# Nanobody variants against a peptidase M41 domain-containing protein

The target was a peptidase M41 domain-containing protein from Actinomycetes, possibly a single domain of it.

Target sequence: MTDRIRACAEHEAGHAVVARALGYHVHTIHVGQDGSGYTAWDYSRAPHDHRAAITAAGDVAARTLGTTPYLDLACDDLARFEADHGLEALWSANRLAERLLTLHKTAVFRLASRLTEHRTLTFP

Starting nanobody, numbered sequentially along the chain: QVQLVESGGGLVRTGGSLRLSCAASGSADEVFATKWYRQAPGLQREWIATINIFGETDYASSVEGRFTGSRENEETVYLYLNNLEPEDTAVYYCEVRLDNNAKDYWGQGTQVTVSS

The two are predicted to dock like this:
């Protein structure tokens, strides 16, 4: 139960950190009690390769921060990724996300801890 | 606390060039992408460039082809202003976002004046 919330927080922090590193503003990050969540950022202003990397970043972050391996995929990022980008884009999206998350892993950890505690963060 | 220092402004003639710099020093937080804005007297602040952490750039149409951004390192970016025109006269600001802060950080700005 608490492991699901932490895993979702790591997932959503991954989206937010990769978006910020690529130059996009993150407006809101939310983690629900059921392990659902979202990260609201300026999606429509990004080219396809950036959108793909930011979309992939949730699952990549969960893997790289895996203090509790996340096996329950209540966040349906893979299906969304396939619908929006096609699975052929997944390898390069994951590689870019992994590079940015590795570079900023302290930021991901700190943001996930804040999300686990506060559940919703807003940024002006 | 992060200290942002813009520099490199000055007076140049039409057609001249300048290099602006933005340095974010003293930060314990990670610095993300850097943005450049300018504000001419009596006008709204205008976004002109974004330089992400890889040095990839995006520009406003008003400056594309004349201005070039580059990243020196994680803390320092440059904006090269070429073929300057009088309408480029403005105070130029850089902005950074840190992961632990709720608001953007800005420097004091650097004045660019382009004479006929």
């Amino acid at each position: 139960m608490t492991d699901r919330i932490r895993a979702c927080a790591e997932h959503e922090a991954g989206h937010a950190v990769v978006a910020r590193a690529l130059g996009y503003h993150v407006h809101t990050i939310h983690v629900g009690q059921d392990g659902s969540g979202y990260t609201a950022w300026d999606y429509s202003r990004a080219p396809h390769d950036h959108r793909a990397a930011i979309t992939a970043a949730g699952d990549v972050a969960a893997r790289t921060l895996g203090t509790t391996p996340y096996l329950d995929l209540a966040c349906d990022d893979l299906a969304r990724f396939e619908a929006d980008h096609g699975l052929e884009a997944l390898w390069s999206a994951n590689r870019l996300a992994e590079r940015l998350l590795t570079l900023h892993k302290t930021a991901v950890f700190r943001l996930a801890s804040r999300l686990t505690e506060h559940r919703t963060l807003t940024f002006p | 606390q992060v200290q942002l220092v813009e520099s490199g402004g000055g007076l140049v003639r039409t057609g001249g060039s300048l290099r602006l710099s933005c340095a974010a020093s003293g930060s314990a937080d990670e610095v993300f992408a850097t943005k450049w804005y300018r504000q001419a007297p009596g006008l709204q602040r205008e976004w002109i460039a974004t330089i992400n952490i890889f040095g990839e750039t995006d520009y406003a149409s008003s400056v594309e082809g004349r201005f070039t951004g580059s990243r020196e390192n994680e803390e320092t970016v440059y904006l090269y202003l070429n073929n300057l025109e009088p309408e480029d006269t403005a105070v130029y600001y850089c902005e950074v976002r840190l992961d632990n802060n709720a608001k953007d950080y800005w420097g004091q700005g650097t004045q660019v004046t382009v004479s006929s």

All structures and outcomes here were computed, and none was checked by experiment.

## 1. Ala102Phe/Asp104Ser

As a result of Ala102Phe/Asp104Ser, predicted affinity was lost relative to the incumbent, which was the starting design. In the binder's CDR3, Ala102 had grazed target Phe123, while Asp104 had no consistent partner. The variant could not be placed reliably on the target, and the effects of the added ring and the removed charge could not be separated.

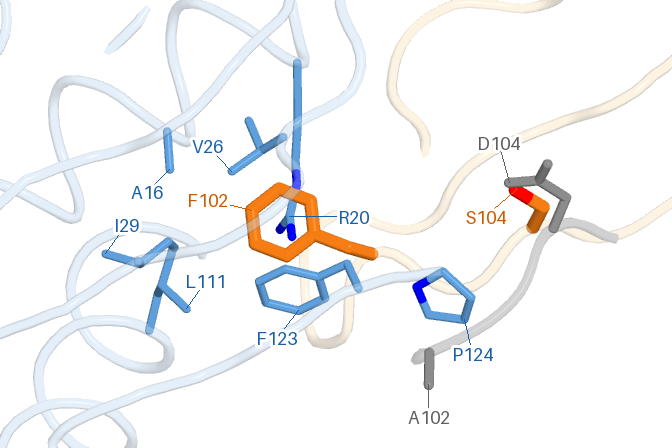
Ala102Phe/Asp104Ser laid onto the earlier pose near target Arg20, Val26 and Phe123, with old side chains gray, new ones orange and target residues blue. Each close-up shows one of several predicted models, with close polar atoms joined by dashes; a bond that most other predictions lack is treated as absent in the text.

## 2. Ala33Pro/Ala102Phe

The Ala33Pro/Ala102Phe pair compromised predicted affinity. Binder Ala33, in CDR1, had lightly touched target Arg20, Ala21 and Gly23. Proline restricts the backbone and removes an amide hydrogen, which may have disturbed the loop, but the binding mode was uncertain and the bulky Phe102 could equally have been responsible.

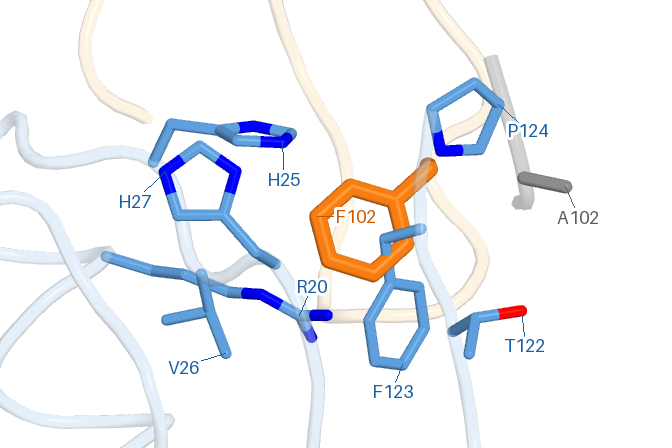
Ala102Phe from this variant, overlaid on the earlier pose beside target Arg20, Val26 and Phe123.

## 3. Asp99Leu/Ala102Phe

The modelled effect of Asp99Leu/Ala102Phe on binding was detrimental. Binder Asp99, in CDR3, had rested against target Ala107, formed a salt bridge with Arg110 and hydrogen-bonded through its backbone to Arg114. Leucine could not supply that charge. No dependable complex emerged, and neither substitution could be singled out.

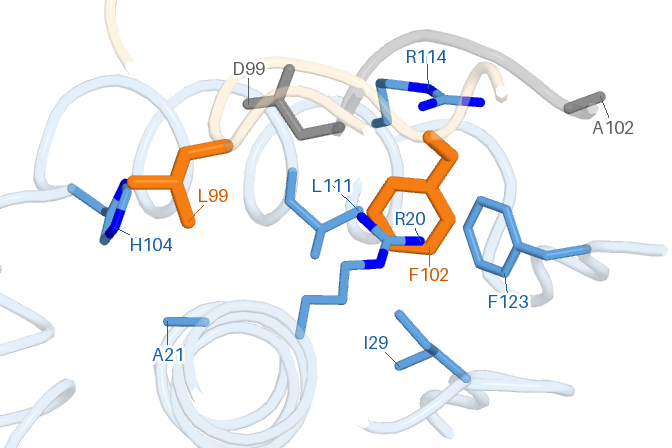
Asp99Leu/Ala102Phe overlaid on the earlier pose, with target Arg20, Leu111, Arg114 and Phe123.

## 4. Asp99Leu

Introducing Asp99Leu alone lowered the binder's predicted affinity and again left its placement unresolved. A plausible reading was that the starting design depended on the salt bridge to target Arg110, and that in this setting a hydrophobic side chain did not make up for its loss.

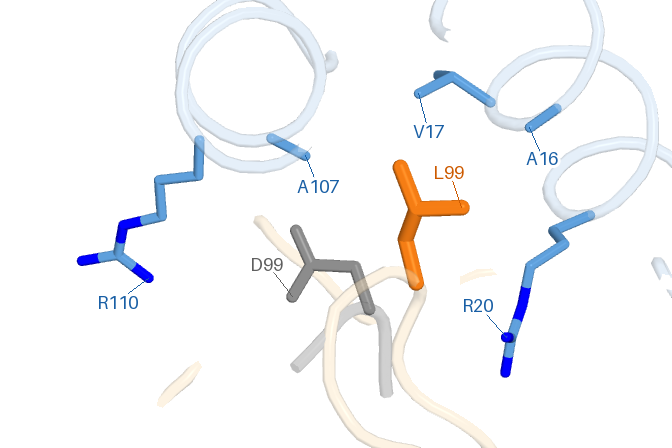
Asp99Leu with target Val17, Arg20, Ala107 and Arg110.

## 5. Ala102Phe

Relative to the incumbent, Ala102Phe alone seemed to disfavor complex formation in the model. An aromatic ring might have been expected to extend the alanine's faint contact with target Phe123, but no credible binding mode resulted. The ring may have needed more room than this CDR3 position offered.

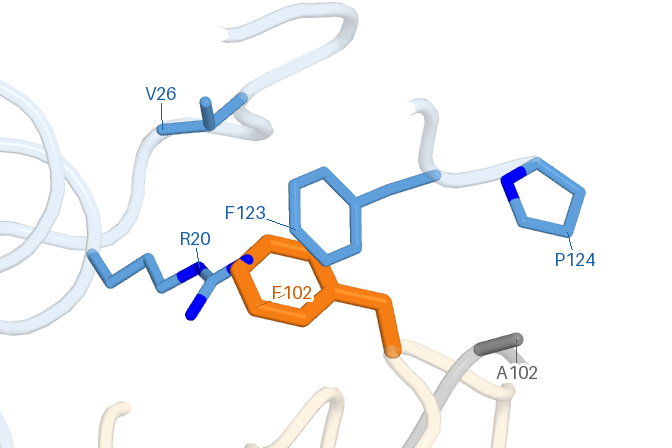
Ala102Phe overlaid on the earlier pose near target Arg20, Val26, Phe123 and Pro124.

## 6. Phe32Asn/Asp99Met

With Phe32Asn/Asp99Met, computed affinity was lost. Binder Phe32, in CDR1, had nestled among target Val17, Arg20, Ala21, His104 and Ala107, a helical surface that a small, polar asparagine would cover poorly. Methionine simultaneously removed the charge that paired with target Arg110. Either loss could have explained why the variant found no convincing position.

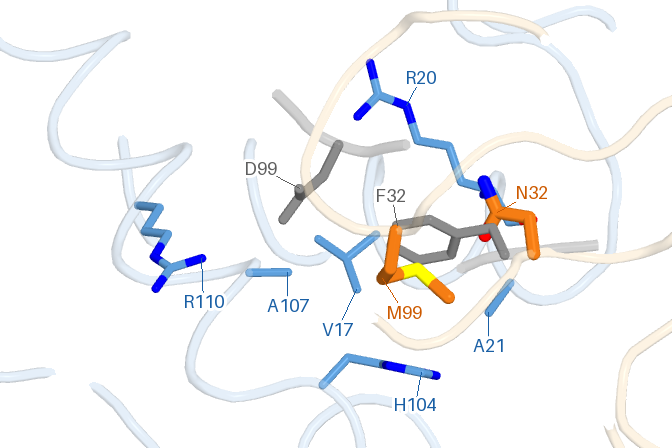
Phe32Asn/Asp99Met with target Val17, Arg20, Ala21, His104, Ala107 and Arg110.

## 7. Thr50Tyr

The Thr50Tyr substitution compromised expected affinity. Binder Thr50, in CDR2, had only brushed Gly23 in a target loop. Tyrosine may have been too large so close to the target's backbone, though the complex was too uncertain to show a clash.

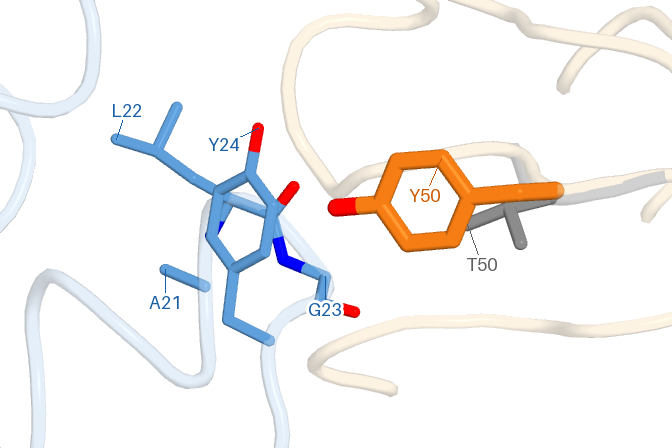
Thr50Tyr overlaid on the earlier pose beside target Leu22, Gly23 and Tyr24.

## 8. Asn100His

The effect of Asn100His on predicted binding was detrimental, so the starting design remained the incumbent. Binder Asn100, in CDR3, had made only glancing contact with target Arg114, and the histidine variant had no well-defined placement. So faint a contact did not explain the loss.

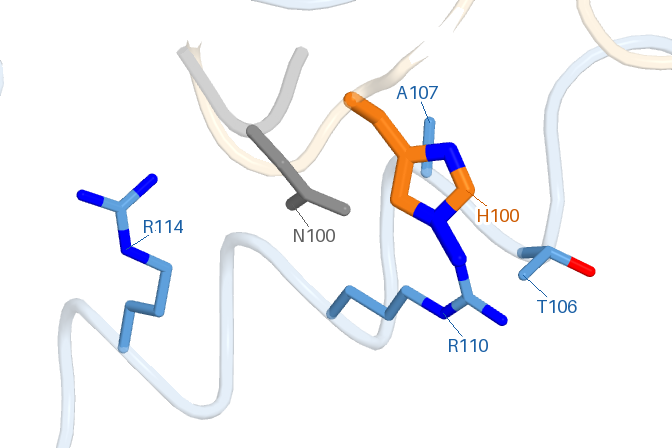
Asn100His near target Thr106, Ala107, Arg110 and Arg114.

## 9. Phe54Leu/Thr57Val

Introducing Phe54Leu/Thr57Val into CDR2 raised predicted affinity, and the variant became the incumbent. Binder Phe54 had lain against target Leu96, Arg99 and Leu100, whereas the smaller Leu54 met target Leu22. Binder position 57 had no lasting target contact as either threonine or valine.

Elsewhere, binder Ile53 left target Leu100 and formed a hydrogen bond between its backbone and that of target Ala21. Binder Asp29 gained a hydrogen bond to target Thr106, while binder Glu56 came close to the similarly charged target Asp49. The loop may have settled better against the target, but neither substitution was tested alone.

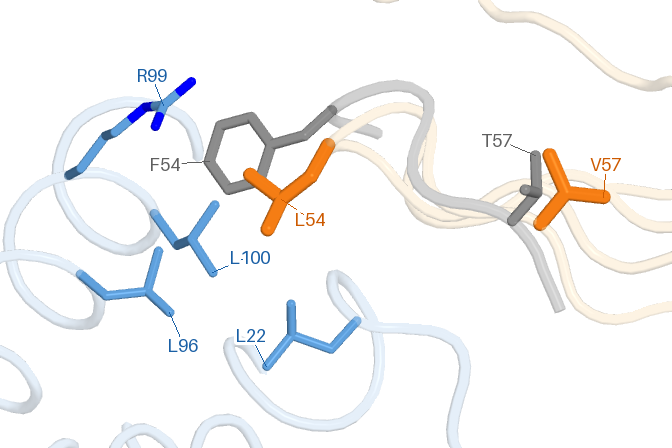
Phe54Leu/Thr57Val with target Leu22, Leu96, Arg99 and Leu100.

## 10. Asn52Arg

Relative to the new incumbent, Asn52Arg seemed to strongly disfavor the modelled complex. Binder Asn52, in CDR2, had sat against target Leu22 and hydrogen-bonded to its backbone. The arginine variant could not be positioned with any certainty. A bond to the main chain demands precise reach, which a long, charged side chain probably could not reproduce.

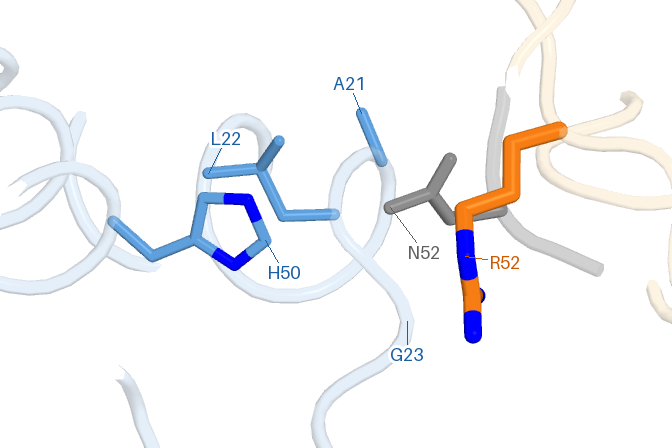
Asn52Arg beside target Ala21, Leu22, Gly23 and His50.

## 11. Glu56Tyr

As a result of Glu56Tyr, much predicted affinity was lost. Binder Glu56, in CDR2, had hydrogen-bonded to target His50 despite lying near target Asp49. Tyrosine removed the potential repulsion, yet gave no reliable complex. The bond to the histidine may have outweighed that repulsion, or the ring may not have fitted.

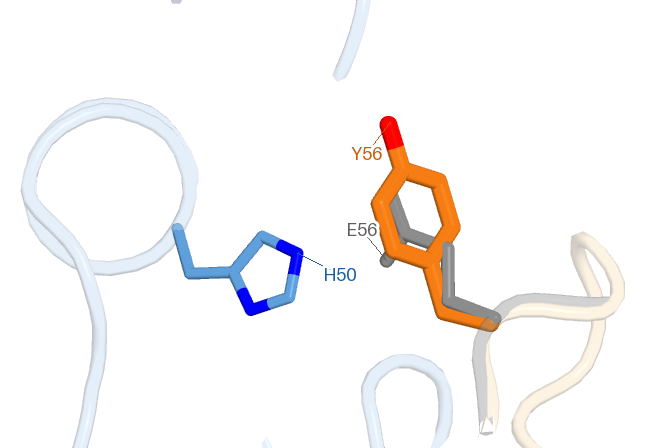
Glu56Tyr overlaid on the earlier pose next to target His50.

## 12. Asp99Leu

The Asp99Leu substitution boosted predicted affinity this time and was carried forward. In the incumbent bearing Leu54 and Val57, binder Asp99 no longer formed its salt bridge and merely skimmed target Arg20, Ala107 and Arg114. Leucine instead reached a largely hydrophobic patch formed by target Ala16, Val17, Arg20, Leu111 and Phe123.

The contrast with variant 4 suggested that context decided the result. Once the aspartate had lost its charged partner, there was apparently little to give up and nonpolar surface to gain.

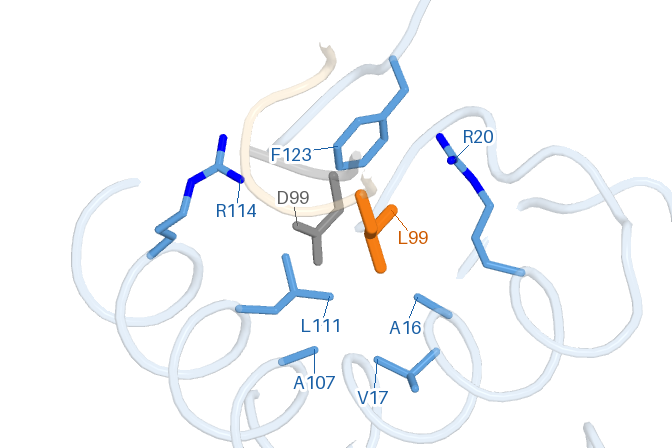
Asp99Leu among target Ala16, Val17, Arg20, Leu111 and Phe123.

## 13. Glu30Asp/Leu99Thr

The computed effect of Glu30Asp/Leu99Thr on binding was severely detrimental. In CDR1, binder Asp30 kept the salt bridge that Glu30 had made with target Arg110. Binder Thr99, however, gave up the leucine's hydrophobic patch for contact with target Ala107 and a backbone hydrogen bond to target Arg20. Binder Arg97 lost its own backbone bond to that arginine. The shorter, more polar threonine was the likelier cause, although the pair was never separated.

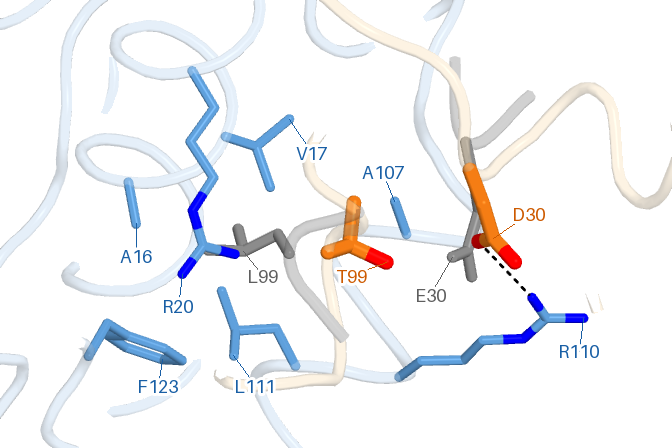
Glu30Asp/Leu99Thr with target Val17, Arg20, Ala107, Arg110 and Phe123.

## 14. Arg97Phe

Introducing Arg97Phe raised predicted affinity substantially, making this variant the incumbent. Binder Arg97, in CDR3, had hydrogen-bonded through its backbone to target Arg20 and had also bonded to the backbone of target Pro124, but it held a positive charge close to Arg20. Phe97 traded these interactions for contact with target Phe123.

Binder Ala102 now also pressed against target Phe123 and binder Asn100 against target Arg110, while binder Leu99 lost touch with target Leu111. Relief of charge repulsion, together with contact between aromatic rings, probably outweighed the lost hydrogen bonds.

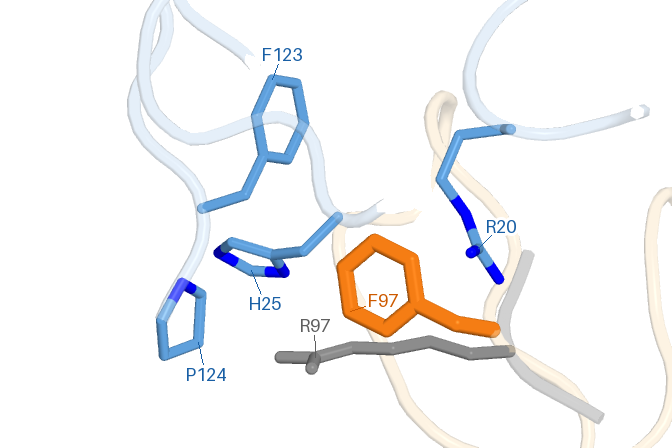
Arg97Phe with target Arg20, His25, Phe123 and Pro124.

## 15. Val31Pro

Relative to the incumbent, Val31Pro seemed to leave predicted complex formation essentially unaffected, and it was not retained. Binder Val31, in CDR1, had scarcely reached target His104, whereas proline lay against target Val17, Ala21 and His104.

Other changes may have offset that gain. Binder Asp58 lost its salt bridge to target Arg45, and binder Lys35 approached the like-charged target Arg20. Binder Ile53 exchanged target His104 for Leu100, and the framework's Glu74 exchanged contact with target Leu103 for a hydrogen bond to His104.

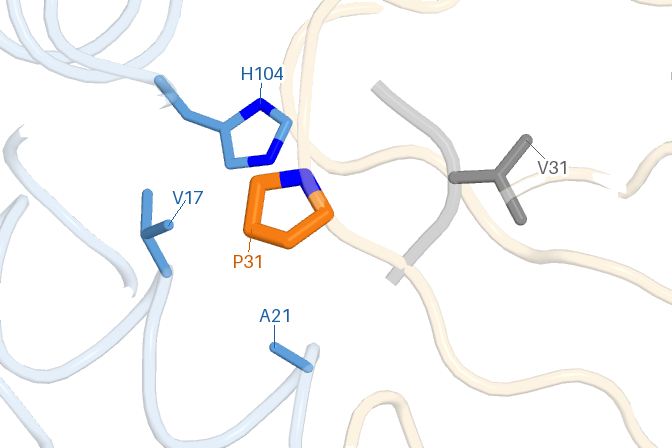
Val31Pro with target Val17, Ala21 and His104, the earlier binder overlaid on the new pose.

## 16. Asn52Gln/Ile53Val

With Asn52Gln/Ile53Val, predicted affinity fell sharply and the binding mode became uncertain. In CDR2, binder Asn52 had bonded to the backbone of target Leu22, while binder Ile53 had bonded to the backbone of target Ala21 and fitted against Ala21, Leu103 and His104. Lengthening the amide may have spoiled its reach, as suspected for arginine, and shortening the isoleucine may have loosened the fit. Their separate effects remained unknown.

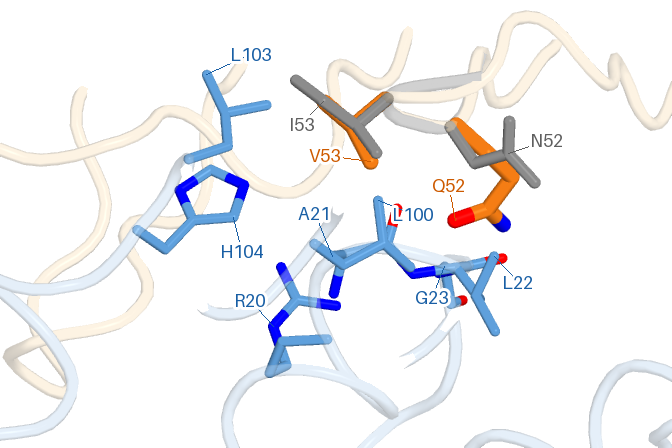
Asn52Gln/Ile53Val overlaid on the earlier pose near target Ala21, Leu22, Leu103 and His104.

## 17. Ala102Phe

The Ala102Phe substitution badly compromised predicted affinity in this background. Where binder Ala102 had contacted only target Phe123, the ring also reached target Ala16, Val17, Arg20, Val26 and Leu111, and the binder shifted. Binder Lys35 gained a hydrogen bond to the backbone of target Gly23 and contact with target His25, to which binder Glu95 also bonded.

Meanwhile, binder Asn52 lost its bond to target Leu22, Asp58 its salt bridge to target Arg45, and Glu74 its contact with target Leu103. The ring apparently made room by displacing the binder, in keeping with the poor showing of every variant containing Phe102.

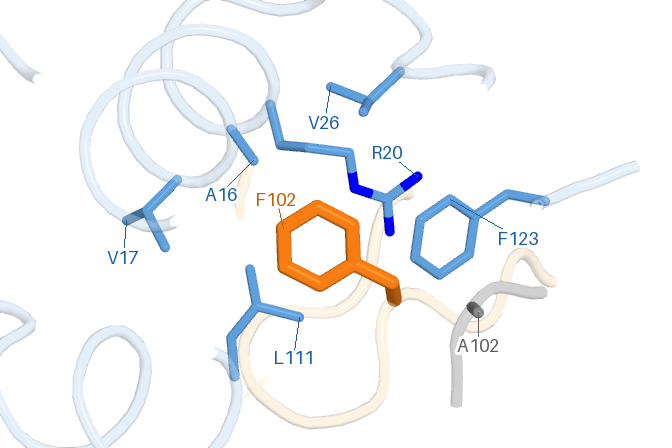
Ala102Phe among target Ala16, Val17, Arg20, Val26, Leu111 and Phe123, the earlier binder overlaid on the new pose.

## The final design and the target's preferences

Variant 14 was the best overall, carrying Phe54Leu/Thr57Val/Arg97Phe/Asp99Leu. Its predicted binding was far better than that of the starting design, and its interface was modelled with confidence.

Final sequence: QVQLVESGGGLVRTGGSLRLSCAASGSADEVFATKWYRQAPGLQREWIATINILGEVDYASSVEGRFTGSRENEETVYLYLNNLEPEDTAVYYCEVFLLNNAKDYWGQGTQVTVSS

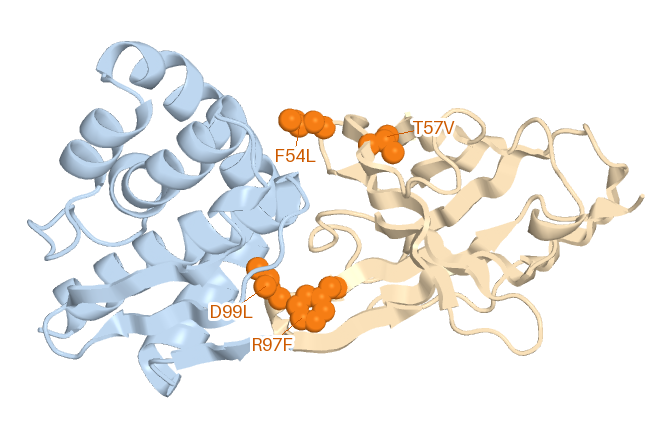
The whole final complex, with the target pale blue, the binder pale orange and side chains that differ from the start shown as orange spheres.

The predictions favored hydrophobic side chains across the target's helical face and the strand residue Phe123. Binder Phe32 covered target Val17, Arg20, Ala21, His104 and Ala107, and binder Ile53 and Leu54 sat near target Ala21 and Leu22. In CDR3, they favored an aromatic residue at 97 and a small one at 102, both against target Phe123. Leucine at 99 suited the patch around target Ala16 and Val17, but was favored only after the CDR2 substitutions.

Around these, the preferred designs kept short amides at binder positions 52 and 100, bonding to the target's backbone at Leu22 and at Ala107 and Leu111, respectively. They also kept acidic residues at binder positions 30, 56 and 58, facing target Arg110, His50 and Arg45.

The predictions argued against a positive charge at binder position 97 near target Arg20, longer side chains at 52, and rings at 50, 56, 100 or 102. Small polar residues at 32 or 99 also looked unpromising, though those came in paired substitutions. Added contact was not favored when it came at the expense of the polar bonds holding CDR2 in place.